# A nanobody against a Mesorhizobium 4'-phosphopantetheinyl transferase

The target is a 4'-phosphopantetheinyl transferase family protein from an unclassified Mesorhizobium.

Target sequence: MTKETADPNRIDLWYARLEDFTEEEQAACLRLSSPLERQRYEAFKSRDAGLQYLAGRGLVRTTLSRYRNIAPQDWRFLANRNERPFLDPELGVANLHFNLSHTRGLVACVVGAIEEIGVDVERRDRDAGLDELAPVVLAPVEKERFAKLPRDLQPEFFFAHWTLKEAYVKARGMGLSLPVQEICLDIASSPPTMSFAGAIDDDPARWRLWTLRPTVEHIVGVAAAPAGGQLSLNARQTRVINRD

Starting nanobody, numbered sequentially along the chain: EVQLLESGGGLVQPGGSLRLSCAASGRTSGLRATGWFRQAPGKGREFVATINITYGFTYYGDSVKGRFTISRDNSKNTAYLQMNSLRAEDTAVYYCAASDGWSPGGTDESSYDYWGQGTQVTVSS

Predicted structure:
């Protein structure tokens, strides 16, 4: 089995359905987990929330091992100021970066040689609270389009914007300091593009965006800022515990 | 690691008010949302309210909308649940929850990564 290559012109999106996450695979994930990860897993009050956490951490560990000769249990992570995990520099692993997202029914991890990468996955069939959320998430032109849509199309429109904005925010590592209402998306273009309405200190032209719909219920946004040149995305379904 | 500590529960008469507090400590800089859930005896956990730190949005469960108000003091990393016009059916253990990966419209327990131990609210004459 050939290891995957962390190519600066390609990023890989790996996703796993939680309906496929067997009890045997859950036990394997616990065995791969650090003591801190096991402790946090056991602290969840919701079984579903705990399984999402376990599957997400398991997916990252098994997926990174496709790229380097490091066993899944031997990966070490630190958290930046936004509490998102990244590889411990003490491992000495160069040109390998990742970002993780999960929701009910799906976990996803984007991997590549690009440091500024982000992924967000959401269920696209929810409409709870969208009237309250749209004014604080959508740019003015996006809000106007949202309000004109038939009610049953509003969740899809909203989550297509939300997942890309969140993927961008995660890729930037800025968290609470980015005003997402100032990000303007053109999701009708292929690929999606963005511009800034306000004083975001960044160049939107350096970004590449993707929207994927891996299941009927899920939408995925991916954002990456390559150093230069073209960038492709490979999307792959996997199990959390692979047997390669 | 984030730790959540609820306070402010107790016994109150119908029509009365209580204010719950949820103090967050530890690595709180990455938190995106704080919410409240409640669990009555023999029932499942029910979404009550959420406040999004990143975008300032609040959202309420239908059974409490108009009666409960969630708010946050960012300088103290503390969220509050003001509960007015309390009814017998509000009797429950109230849990604070927090997330570093908040989802919009997140009424699902799986949207929250950290949980407090809970505080009892009893509405009885």
């Amino acid at each position: 089995m050939t290891k995957e290559t962390a190519d600066p012109n390609r990023i890989d999106l790996w996703y796993a359905r939680l309906e496929d996450f067997t009890e045997e695979e859950q036990a394997a994930c616990l065995r791969l987990s650090s003591p801190l990860e096991r402790q946090r897993y056991e602290a969840f009050k919701s079984r579903d929330a705990g399984l999402q956490y376990l599957a997400g951490r398991g997916l990252v560990r098994t997926t990174l091992s496709r790229y380097r000769n490091i066993a899944p249990q031997d990966w070490r992570f630190l958290a930046n100021r936004n509490e998102r995990p990244f590889l411990d520099p003490e491992l000495g692993v160069a040109n390998l970066h990742f970002n993780l997202s999960h929701t009910r029914g799906l976990v996803a991890c984007v991997v590549g040689a690009i440091e500024e990468i982000g992924v967000d996955v959401e269920r696209r069939d929810r409409d709870a609270g969208l009237d309250e959320l749209a004014p604080v998430v959508l740019a003015p032109v996006e809000k106007e389009r949202f309000a004109k849509l038939p009610r049953d199309l509003q969740p899809e429109f909203f989550f297509a914007h939300w997942t890309l904005k969140e993927a961008y925010v995660k890729a930037r590592g800025m968290g609470l300091s980015l005003p997402v209402q100032e990000i303007c998306l053109d999701i009708a273009s292929s690929p999606p593009t963005m511009s800034f309405a306000g004083a975001i200190d960044d160049d939107p032209a350096r970004w590449r965006l993707w929207t994927l719909r891996p299941t009927v219920e899920h939408i995925v946004g991916v954002a990456a800022a390559p150093a230069g040149g073209q960038l492709s995305l490979n999307a792959r379904q996997t199990r959390v515990i692979n047997r390669d | 690691e984030v730790q959540l500590l609820e306070s402010g529960g107790g016994l109150v008469q119908p029509g009365g008010s209580l204010r719950l507090s949820c103090a967050a400590s530890g690595r709180t800089s990455g938190l995106r949302a704080t919410g409240w859930f409640r669990q009555a005896p023999g029932k499942g956990r029910e979404f009550v309210a959420t406040i999004n730190i990143t975008y300032g949005f609040t959202y309420y469960g239908d059974s409490v909308k108009g009666r409960f108000t969630i708010s946050r003091d960012n300088s103290k990393n503390t969220a509050y649940l003001q509960m007015n016009s309390l009814r017998a059916e509000d009797t429950a253990v109230y849990y604070c929850a927090a997330s570093d990966g908040w989802s919009p419209g997140g009424t699902d327990e799986s949207s929250y990564d950290y949980w407090g131990q809970g505080t009892q609210v009893t509405v009885s004459s």

All structures and binding effects described here are computed predictions, not laboratory measurements.

## The CDR loops and the target's charged surface

The first design changes binder Arg32 to Lys, Trp102 to Phe and Asp108 to Glu, and it ranks worse than the starting sequence. Originally, Arg32 pairs with target Glu166, Trp102 lies against target Leu133 and Trp162, and Asp108 pairs with target Arg104. The variant cannot be placed reliably on the target, so its contacts offer no explanation.

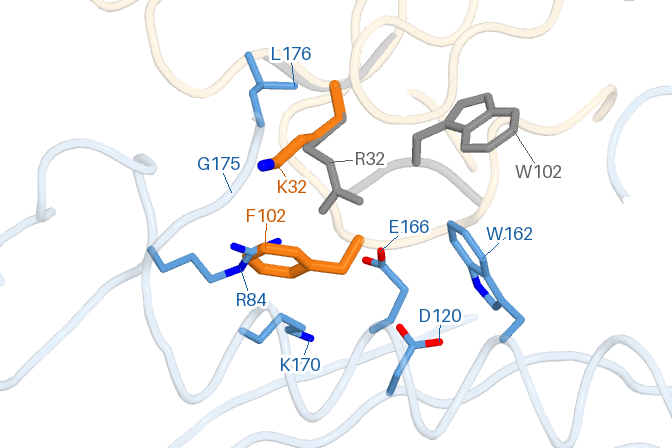
Trp102 to Phe and Arg32 to Lys, overlaid on the earlier pose near target Trp162 and Glu166, with old side chains gray, new ones orange and target residues blue. Here and below, any dashes link polar atoms that lie close in one sampled model; a bond that most other predictions lack is treated as absent in the text.

Changing binder Phe57 to Tyr, Asp100 to Arg and Ser110 to Asp gives a design predicted to bind more tightly. The ring at 57 moves from target Val136 to Glu132 and Leu133. Position 100 trades a salt bridge with target Arg40 for one with Glu83, which binder Arg27 now also reaches. Asp110 keeps the hydrogen bond to target Gln52 and pairs with target Arg104, though it sits close to the like-charged Asp48, formerly a hydrogen-bond partner. No substitution can be credited alone, and all three enter the parent sequence, the best design so far.

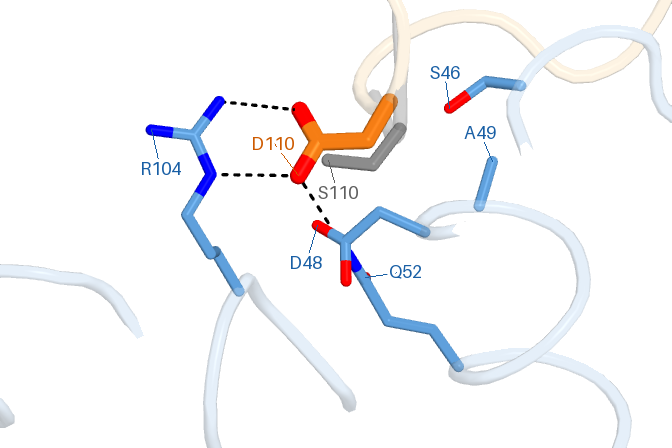
Ser110 to Asp, with target Asp48, Ala49, Gln52 and Arg104.

Binder Gly101 to Lys is favored by the calculation and is carried forward. Glycine makes no consistent contact, whereas lysine rests against target His102. The long side chain probably fills unused space, enough to outweigh a new approach between like charges, binder Arg45 and target Lys45.

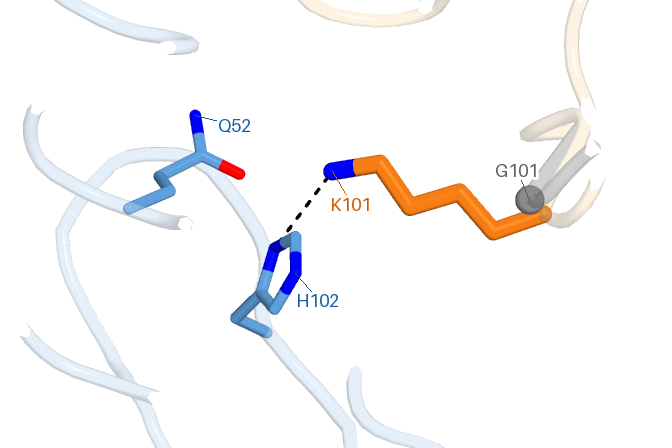
Gly101 to Lys, with target Gln52 and His102.

## The hydrophobic patch and its charged margins

With binder Tyr55 to Leu, the design ranks better and becomes the parent sequence. Tyrosine touches target Val136, Trp162 and Val180; leucine keeps Val136 and Trp162 and exchanges Val180 for Val137. Binder Pro104 also meets target Glu122, and the approach between like charges at binder Arg45 disappears. Leucine's shape may simply fit this nonpolar patch more closely.

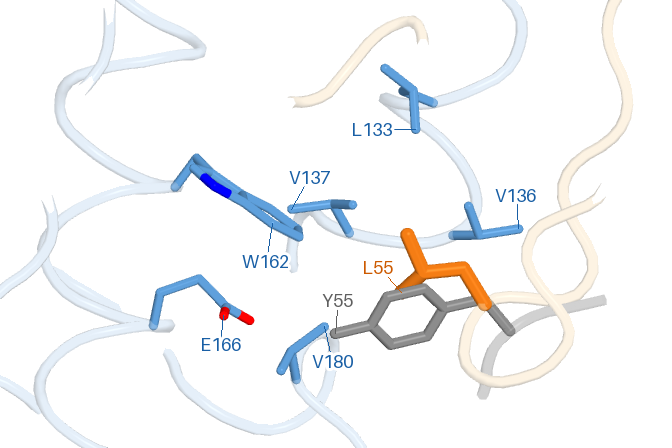
Tyr55 to Leu, among target Val136, Val137, Trp162 and Val180.

Binder Asp108 to Glu, on its own, leaves the ranking essentially unchanged and is not kept. In this parent sequence the aspartate only grazes target Arg104 and Arg126, while the longer glutamate forms salt bridges with Arg104 and Arg123. Surface ion pairs often repay little more than the cost of shedding water, which may be the case here.

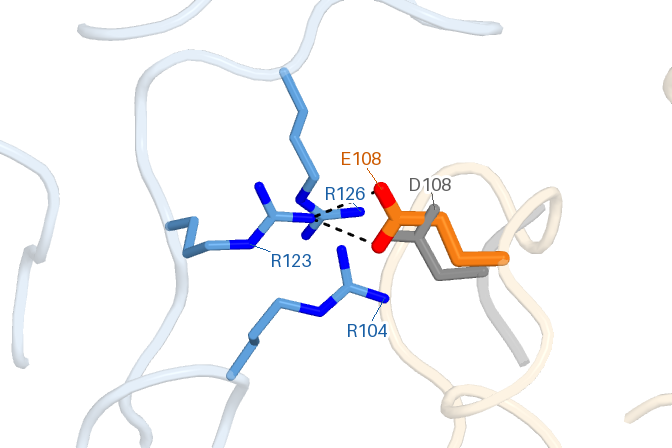
Asp108 to Glu, with target Arg104, Arg123 and Arg126.

The calculation strongly disfavors binder Tyr57 to Arg. Tyrosine lies against target Glu132 and Leu133, whereas arginine hydrogen-bonds to the Glu132 backbone and leans on Val136. Binder Lys101 gains a hydrogen bond to the backbone of target Val121, and binder Pro104 leaves target Glu122. The new polar contacts apparently cannot replace a flat ring at the edge of the patch, so tyrosine stays.

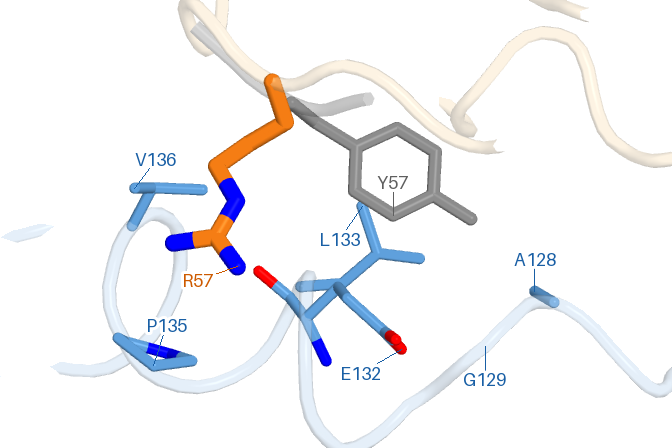
Tyr57 to Arg, beside target Glu132, Leu133 and Val136.

Binder Arg32 to Lys, this time alone, ranks about level with the parent sequence, which keeps its arginine. Lysine preserves the salt bridge with target Glu166, but gives up Leu176 and comes near the positive Arg84. Binder Thr54 also loses touch with target Leu176. The tolerance suggests that the charge pair matters more than which basic residue supplies it.

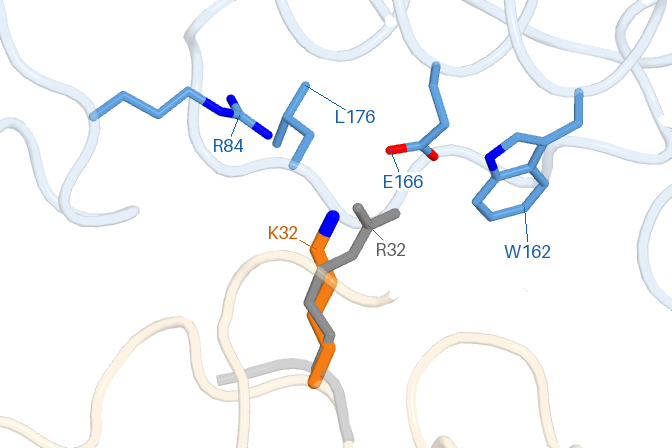
Arg32 to Lys, with target Arg84, Glu166 and Leu176.

A design combining binder Thr54 to Ser, Thr107 to Asp and Asp108 to Glu is predicted to bind more tightly, and all three are carried forward. Ser54 only brushes target Leu176, which threonine contacts more fully. Position 107 skims target Ala128 before and after, and Glu108 again pairs with target Arg104 and Arg123. Since Glu108 alone makes no clear difference, the gain presumably needs at least one of its companions, but the contacts do not show how.

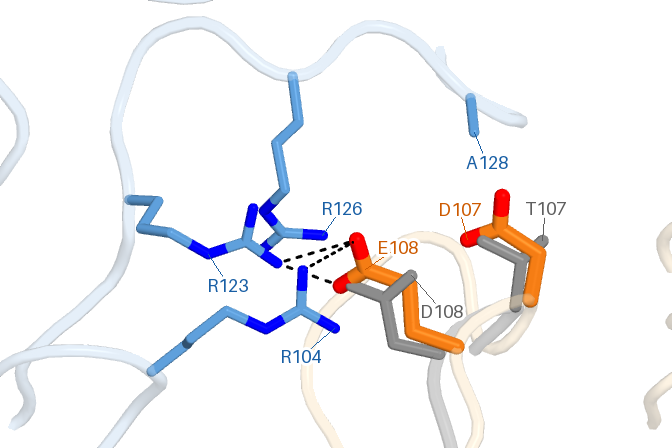
Asp108 to Glu and Thr107 to Asp, near target Arg104, Arg123, Arg126 and Ala128.

## Loop shape in CDR1, CDR2 and CDR3

Binder Gly30 to Leu, Arg32 to Met and Pro104 to Tyr together rank far worse. Leu30 builds on glycine's faint contact, lying along target Arg81, Asn82 and Glu83, while Met32 keeps Leu176 but cannot form the salt bridge with Glu166. Proline sits against target Phe158, Phe159 and Trp162, with a backbone hydrogen bond to Arg126. Of those aromatics, tyrosine keeps only Phe159, and it hydrogen-bonds to the backbone of Asp127, Ala128 and Leu130. Binder Lys101 and Ser103 both lose their polar contacts with target Glu122, and binder Ser29 its hydrogen bond to the target's Arg81 backbone. The added contacts seem a poor exchange for these, though the blame cannot be divided.

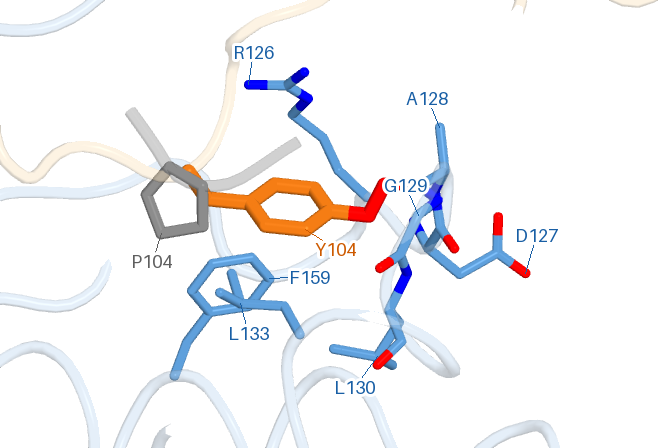
Pro104 to Tyr, with target Arg126, Asp127, Ala128, Leu130 and Phe159.

Much weaker binding is predicted for binder Asn52 to Ser, Ser99 to Gly and Gly106 to Ala. None of these positions holds a lasting target contact in either form, yet the nanobody shifts on the target. Binder Arg27, Ser29 and Arg32 lose their links to target Glu83, Arg81 and Glu166, respectively, and Arg32 turns to target Asn82. The substitutions may act indirectly, by altering loop shape.

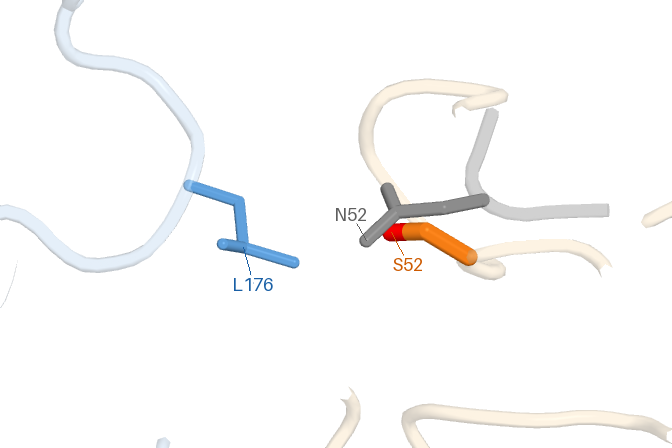
Asn52 to Ser, with target Leu176.

Taken alone, binder Gly106 to Ala ranks worse, though by less than the triple substitution. Neither residue engages the target steadily. Binder Tyr59 loses target Glu132, while other contacts appear, including binder Pro104 with target Leu133. Glycine allows backbone angles that alanine resists, and CDR3 may need that freedom here.

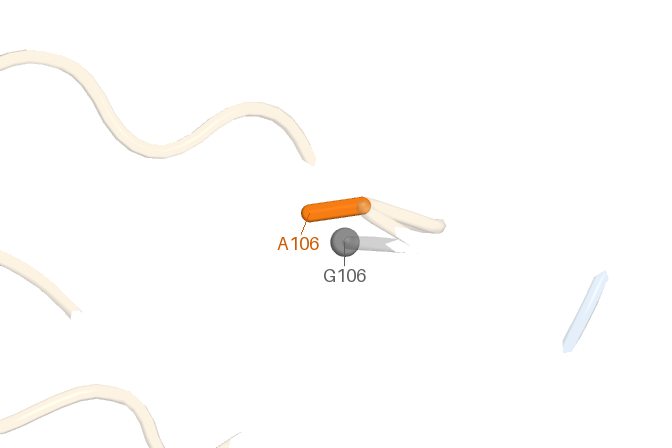
Gly106 to Ala, with no target residue close enough to be drawn.

## The rim near target Arg40 and Arg81

Binder Asp113 to Tyr is disfavored by the calculation. Asp113 hydrogen-bonds through its backbone to target Arg40; tyrosine instead lies against target Phe44 and His102 and hydrogen-bonds to the histidine. Although binder Arg100 gains a salt bridge with target Glu83, binder Tyr114 loses target Arg40 and binder Tyr59 loses target Ala128 and Glu132. Accommodating the ring seems to disturb contacts well beyond its own site.

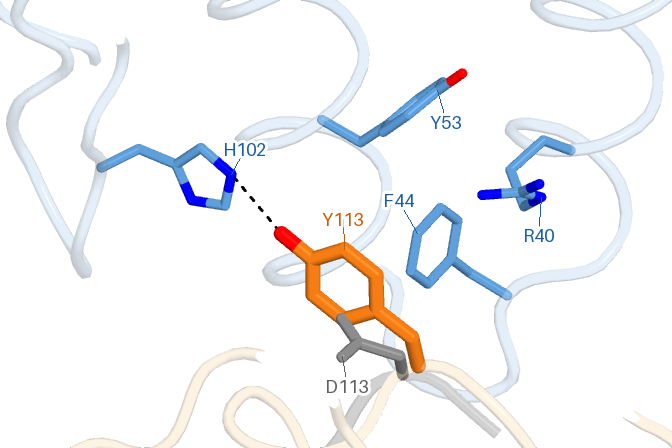
Asp113 to Tyr, with target Arg40, Phe44 and His102.

Predicted binding hardly changes with binder Ser29 to Tyr, and serine is retained. A hydrogen bond to the backbone of target Arg81 gives way to a ring resting against that same residue, apparently an even trade.

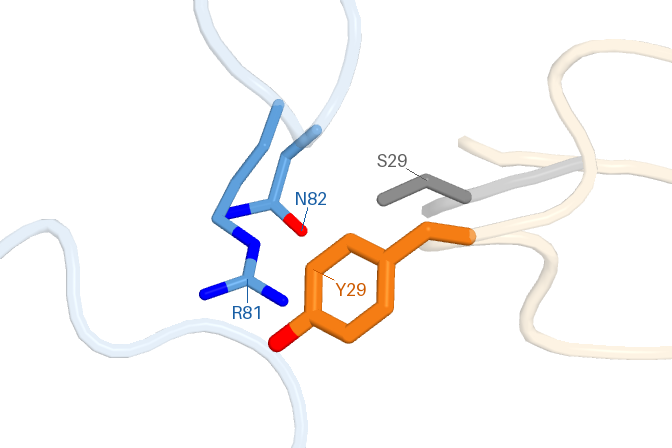
Ser29 to Tyr, beside target Arg81 and Asn82.

## CDR2 and CDR3 around target Trp162

The design with binder Arg32 to His, Leu55 to Ala and Ser103 to Asn ranks far below the parent sequence. His32 keeps target Leu176 but loses Glu166. Ala55 touches target Val136 in place of leucine's Val137 and Trp162, and Asn103 drops serine's hydrogen bond to target Glu122. Binder Lys101 loses Glu122 as well. New salt bridges from binder Glu108 to target Arg126 and binder Asp113 to target Arg40 do not rescue the design, and any of the three substitutions could contribute to the drop.

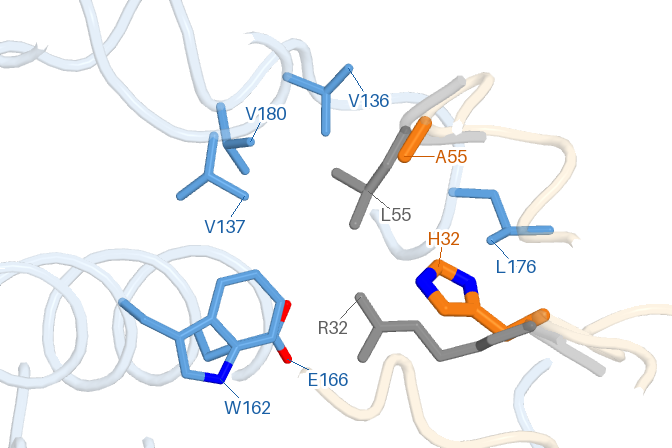
Leu55 to Ala and Arg32 to His, with target Val136, Val137, Trp162 and Glu166.

Binder Leu55 to Ile is predicted to bind more weakly. Where leucine nestles against target Val137 and Trp162, isoleucine makes only glancing contact with these and with Leu133, Val136 and Val180. The two residues are isomers, so the patch appears to select for shape, and branching next to the backbone seems to suit it less well.

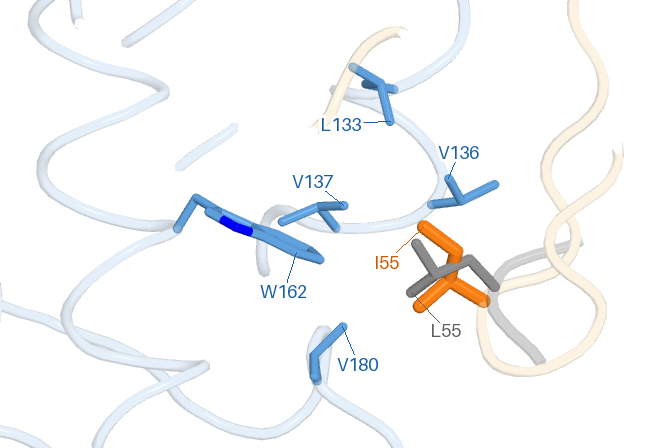
Leu55 to Ile, among target Leu133, Val136, Val137, Trp162 and Val180.

Combining binder Tyr57 to Arg, Pro104 to Ser and Tyr114 to Phe is heavily disfavored. In the parent sequence, Tyr57 covers target Glu132 and Leu133, Pro104 meets the aromatic cluster at target Trp162, and Tyr114 lies against target Arg40. No dependable binding arrangement emerges for the variant, so its contacts cannot be read. Arg57 is already very costly alone, which leaves the other two substitutions unjudged.

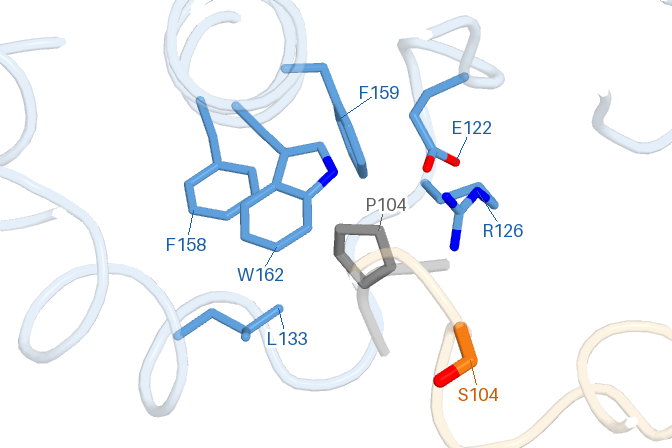
Pro104 to Ser, overlaid on the earlier pose near target Arg126, Phe158, Phe159 and Trp162.

Binder Thr58 to Leu ranks much the same as the parent sequence and is not adopted. Both side chains make only marginal contact with target Glu132, consistent with a position that contributes little.

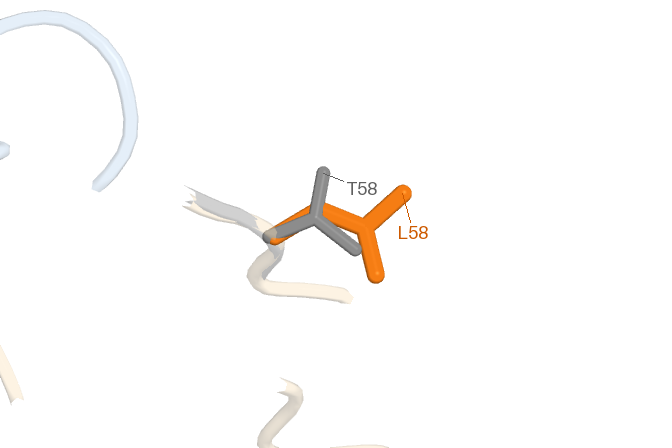
Thr58 to Leu, with no target residue near enough to be shown.

## The interface as a whole

The best design carries Ser54, Leu55, Tyr57, Arg100, Lys101, Asp107, Glu108 and Asp110 in place of the starting residues. It ranks far better than the starting nanobody, and its interface is predicted with confidence.

Final sequence: EVQLLESGGGLVQPGGSLRLSCAASGRTSGLRATGWFRQAPGKGREFVATINISLGYTYYGDSVKGRFTISRDNSKNTAYLQMNSLRAEDTAVYYCAASRKWSPGGDEEDSYDYWGQGTQVTVSS

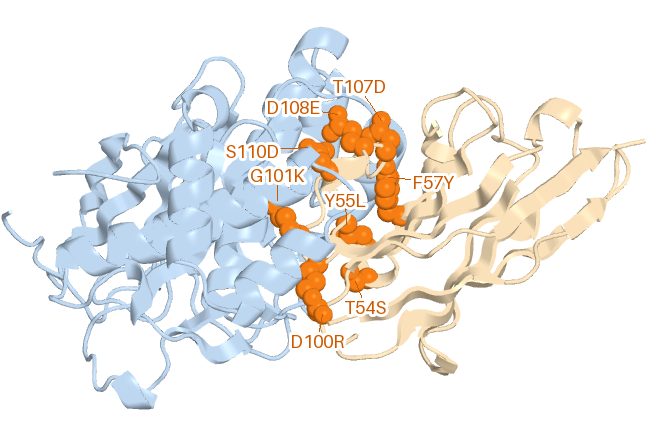
The whole final complex, with the target pale blue, the binder pale orange and side chains that differ from the start as orange spheres.

The predictions favor close nonpolar contact with target Leu133, Val137, Phe158, Phe159 and Trp162. At binder position 55, leucine is preferred to tyrosine or isoleucine, and at 57, tyrosine is much preferred to arginine. Binder Trp102 and Pro104 complete this core, although neither is tested in isolation.

Around the core, the favored binder matches the local charge. Binder Lys101, a gain on its own, lies against target His102 and in the final model pairs with target Asp120 and Glu122, with binder Ser103 also bonding to Glu122. Arginine or lysine at binder position 32 serves target Glu166. Binder Arg27 and Arg100 face target Glu83, while binder Glu108 and Asp110 face the basic site at target Arg104, though their individual benefit is not established. Binder positions 29 and 58 tolerate the larger residues tried.

The calculations argue against alanine at binder Gly106, tyrosine at binder Asp113, and combinations that lose the links to target Glu122 and Glu166. Extra contacts are not enough in themselves: this target's predicted preference is for side chains that fit while leaving the rest of the interface seated.